Mutating a minibinder against a repressor-like protein from Planctomycetia

The target is a Planctomycetia protein, or possibly one domain of it, that resembles the beta-lactamase repressor. Its binding site spans helices, strands and loops, and mixes charged side chains with aromatic and nonpolar ones.

Target sequence: MTLPGSEMTRSAVPSPTDVELQILRILWANGSCGVGVIHEHLHREKGTNYSTTMKMLSVMLGKGLVKRNETQRPHLYRAAWSRERMGKGLLKDLATKVFEGSVSSLVLNALSNSKASQSDIEEIRQILTEMENRSDE

Starting minibinder, 63 residues: MSDEEEELDELGEALGYFAEKHENDPGPTSADMLRDVDEVYAEAFAGMPEHEAVYREFRRRYQ

Helix 1 of the starting binder runs past target R68, R73, P74 and H75 toward Y50, H39 and E40, while helix 2 meets target N49, Y50, S51, M54 and K55. All structures and binding effects here are model predictions, and experiments might show something different. Each round mutates the best design so far, called the incumbent.

Round 1 makes E13V in helix 1, where the glutamate lies against target R73, P74 and H75, forming a salt bridge with R73 and a hydrogen bond to the H75 backbone. What E13V produces is essentially unaltered predicted binding. Valine keeps only the P74 contact, and helix 2 loses its links to target N49 and K55, which suggests that these polar interactions are dispensable here.

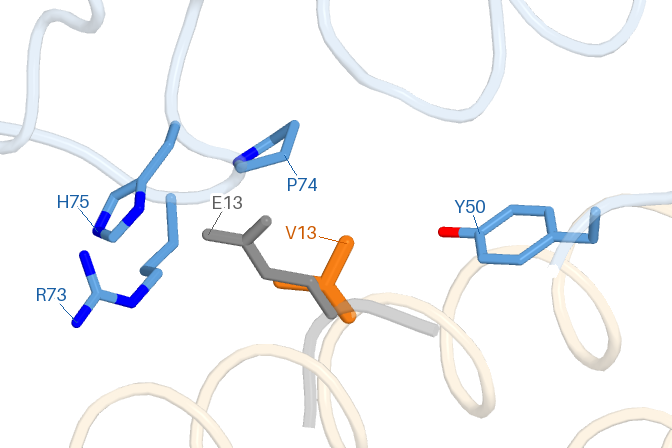
E13V, with the old side chain in gray, the new one in orange, and target Y50, R73, P74 and H75 in blue. Only one of the repeated predictions is pictured each time, with dashes for its possible hydrogen bonds; some don't hold up in repeat predictions, and the text doesn't count them.

Round 2 combines E13D, at the same position, with F18E, which replaces a helix 1 ring resting on target Y50. Against the incumbent, the pair is at a predicted disadvantage. The variant cannot be placed reliably on the target. Trading aromatic packing for a charge may be costly, but this round cannot separate the mutations.

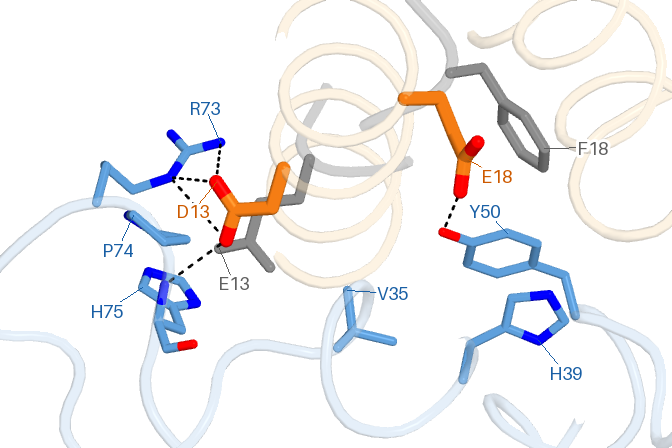
E13D and F18E, with target H39, Y50, R73, P74 and H75.

Round 3 tests D9Q in helix 1, whose aspartate engages target R73 through packing, a salt bridge and a backbone hydrogen bond. On assessment, the variant is predicted to perform like the incumbent. Glutamine retains just the packing, so a charge here seems unnecessary.

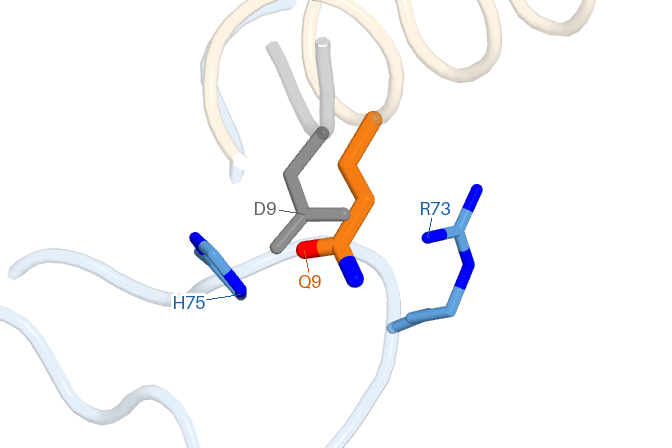
D9Q beside target R73 and H75.

Round 4 makes E39H in helix 2, where the glutamate hydrogen-bonds to target N49. If this mutation is introduced, binding is expected to stay about the same. Histidine preserves the bond and also leans on N49, apparently an even exchange of polar partners.

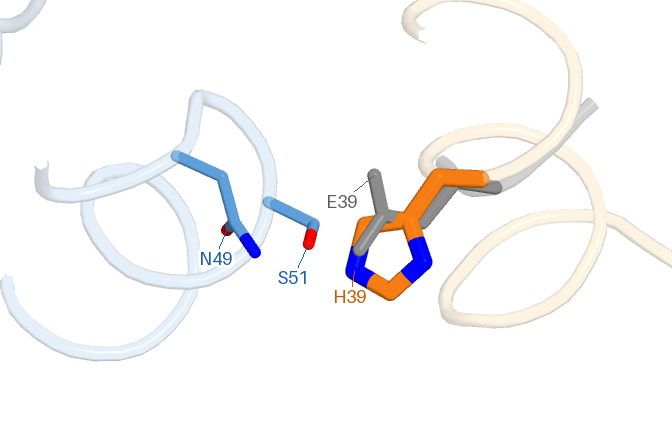
E39H with target N49 and S51.

Round 5 pairs E6D with A14Y. Binder E6, in a loop, forms a salt bridge with target R68 close to the like-charged target E70, and binder A14, in helix 1, sits against target Y50. What the pair produces is weaker predicted binding. No dependable pose emerges. Tyrosine may be too bulky for the alanine's place, although neither mutation is tested alone.

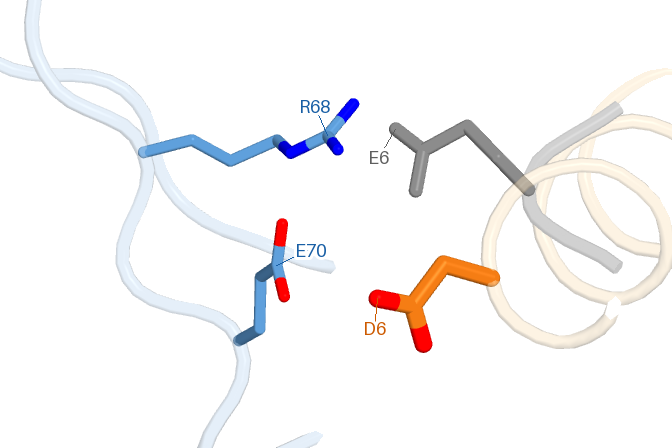
E6D with target R68 and E70.

Round 6 combines E13D with F18Q, again changing the binder's contacts with the target's R73 loop and Y50. In the modelled comparison, the advantage goes to the incumbent. The variant's pose is uncertain, but glutamine is neutral, so a charge at binder position 18 cannot explain both this result and round 2.

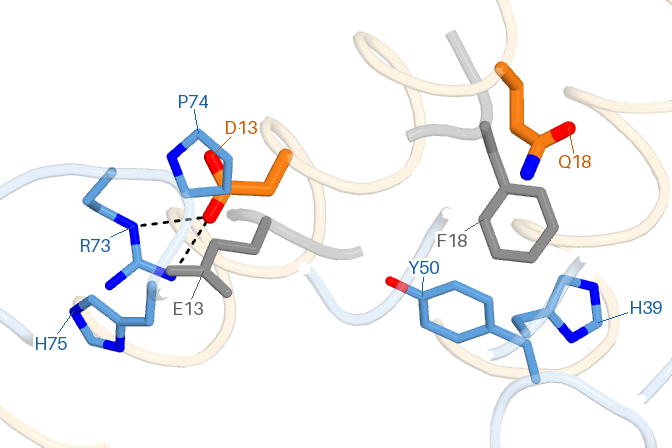
E13D and F18Q, with target H39, Y50, R73, P74 and H75.

Round 7 makes D9E, lengthening the acid that pairs with target R73. The variant is computed to perform much like the incumbent. Glutamate keeps the salt bridge without the packing or backbone bond. Taken with D9Q, this suggests that the position accepts several ways of meeting the arginine.

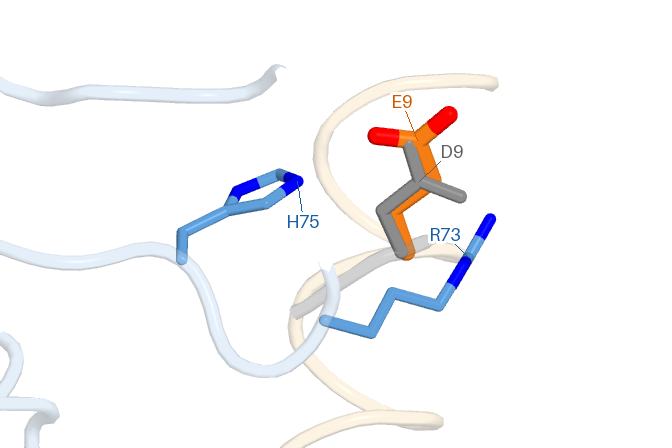
D9E beside target R73 and H75.

Round 8 tests E13D alone, shortening the acid that contacts target R73, P74 and H75. With this mutation introduced, binding is predicted to improve, and the variant replaces the starting design as incumbent. Aspartate keeps the R73 salt bridge and P74 packing but adds nothing, so the contacts do not explain the gain. The result does point to the replacement of binder F18 as the likely liability in rounds 2 and 6.

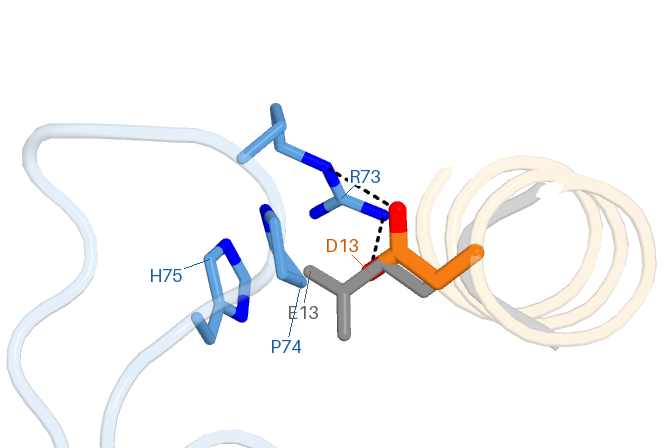
E13D with target R73, P74 and H75.

Round 9 makes G16D at a helix 1 glycine with no lasting target contact. What it produces is much tighter predicted binding, and G16D joins E13D in the incumbent. The new aspartate forms a salt bridge with target R73, which gains a backbone hydrogen bond with binder G12 and gives up its salt bridge and backbone bond with binder D9. The arginine probably settles into a better position farther along the helix, held by binder D13 and D16.

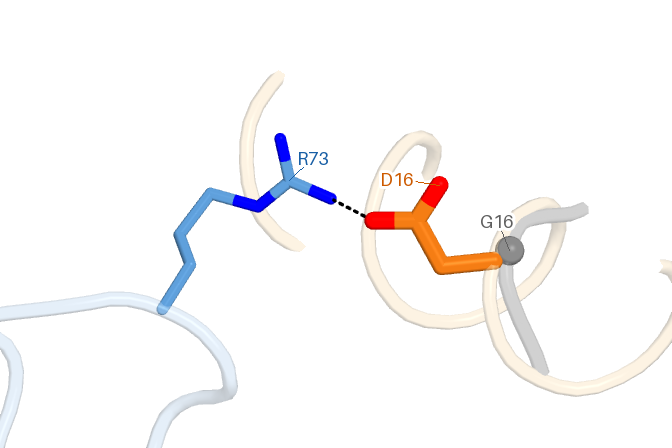
G16D with target R73.

Round 10 makes E10R, reversing a helix 1 charge that pairs with target R68. Set against the incumbent, it gives a predicted tie. The salt bridge gives way to neighboring positive charges, so the contacts leave this tolerance unexplained.

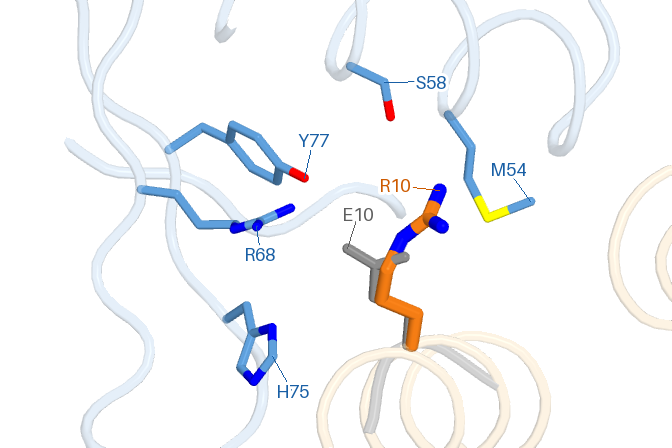
E10R with target M54, S58, R68, H75 and Y77.

Round 11 combines the loop mutations E6Y and E7S. Binder E6 pairs with target R68 while pressing against target E70, and binder E7 has no consistent partner. The variant is predicted to outperform the incumbent, and both mutations are carried forward. Tyrosine packs against target M54, while serine only grazes target H75. Exchanging charge repulsion for nonpolar packing plausibly helps, but neither mutation can be credited alone.

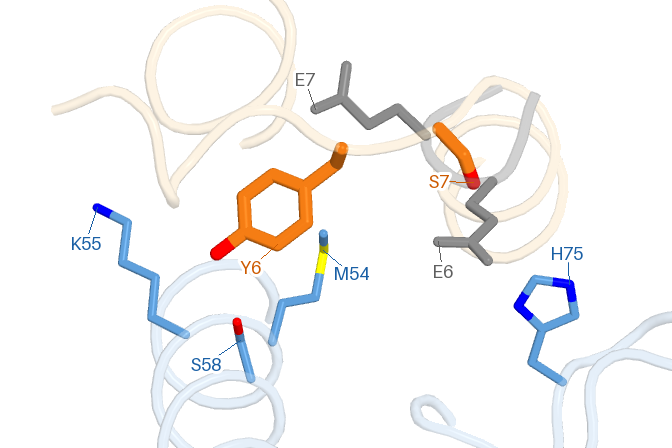
E6Y and E7S, with the old binder laid onto the new pose, near target M54, K55, S58 and H75.

Round 12 makes A14K, where the alanine now both touches target Y50 and makes a backbone hydrogen bond to it. If lysine is introduced, binding is expected to weaken greatly. The variant has no reliable pose, and a likely reason is that this close approach to Y50 leaves no room for a long, charged side chain. That would also fit the result with tyrosine in round 5.

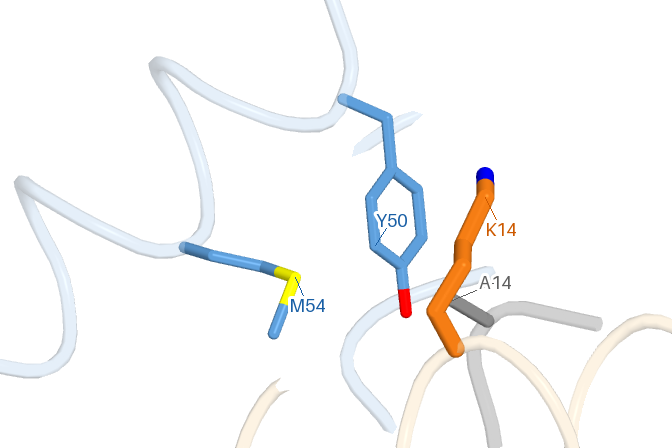
A14K with target Y50 and M54.

Round 13 makes F45L in helix 2, whose ring rests on target M54. What this yields is weaker predicted binding. Leucine makes no persistent target contact, suggesting that hydrophobicity is insufficient without the ring's reach and broad face.

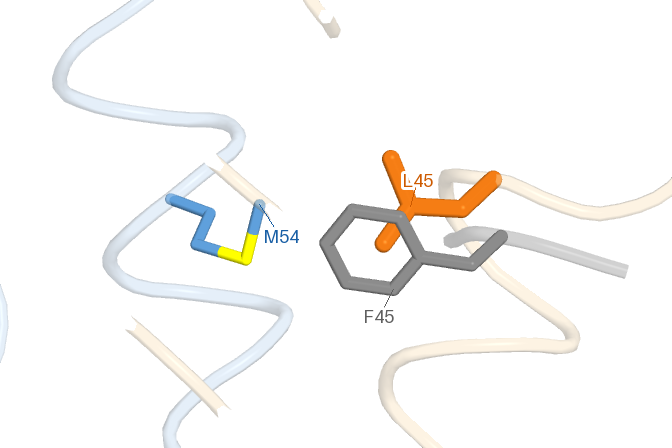
F45L with target M54.

Round 14 tests N24R at a helix 1 position with no regular target partner. The modelled comparison with the incumbent comes out even. Arginine forms a salt bridge with target E40, but an exposed ion pair competes with water and may add little.

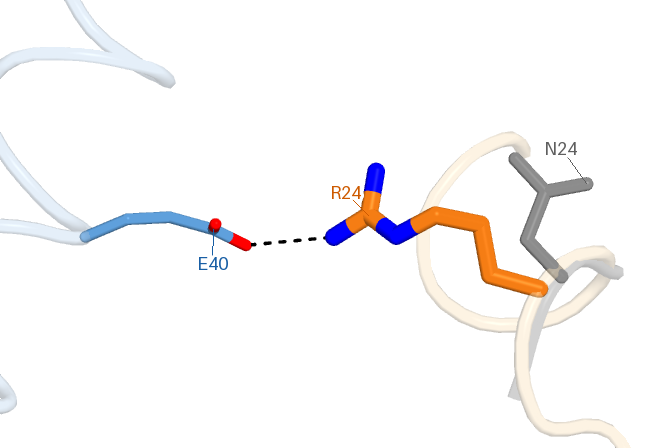
N24R with target E40.

Round 15 makes E4I at a loop residue that just brushes target K55. The variant is predicted to perform on a par with the incumbent. Isoleucine lies against target K55 and S58, perhaps too near the edge of the interface to bury much surface.

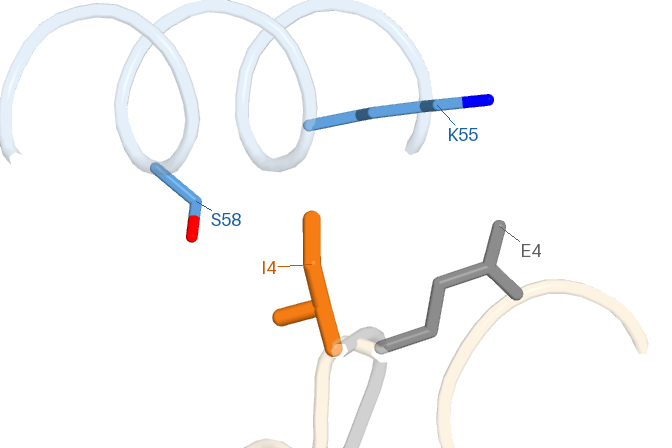
E4I with target K55 and S58.

Round 16 makes F18L, replacing the ring on target Y50 with an aliphatic side chain. If leucine is introduced, binding is predicted to weaken. It fails to hold a target contact. Together with the glutamate and glutamine variants, this suggests that the position needs aromatic packing.

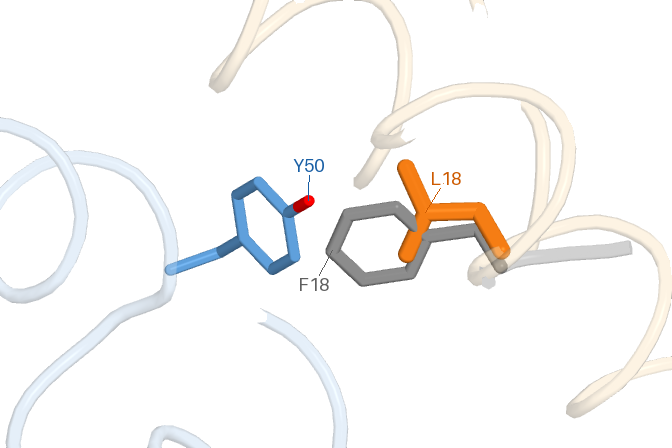
F18L with target Y50.

The best design overall carries E6Y, E7S, E13D and G16D, and is predicted to bind far better than the start.

Final sequence: MSDEEYSLDELGDALDYFAEKHENDPGPTSADMLRDVDEVYAEAFAGMPEHEAVYREFRRRYQ

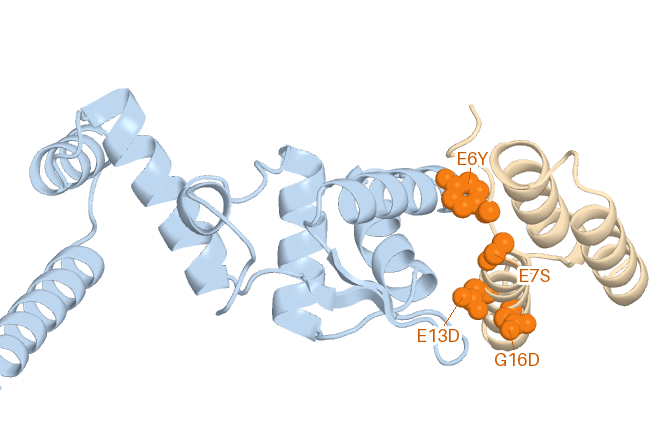
The final complex, with the target in pale blue, the binder in pale orange, and side chains that differ from the start as orange spheres.

The predictions favor a binder that fits closely around target Y50 and M54. Target Y50 suits a small residue at binder position 14 and phenylalanine at 18, while target M54 suits phenylalanine at 45 and accepts tyrosine at 6, favored in combination with serine at 7. Binder Y17 and V40 also pack against Y50, binder Y17 and K21 engage target E40, and binder E43 hydrogen-bonds to target S51, although no mutation tests these positions. At target R73, the favored arrangement is aspartate at both 13 and 16, about a helical turn apart.

The modelled results argue against a long or bulky side chain at binder position 14, polar replacements at 18, and leucine in place of the ring at 18 or 45. Binder positions 4, 9, 10, 24 and 39 tolerate the mutations tried, but an added contact among them brings no predicted gain.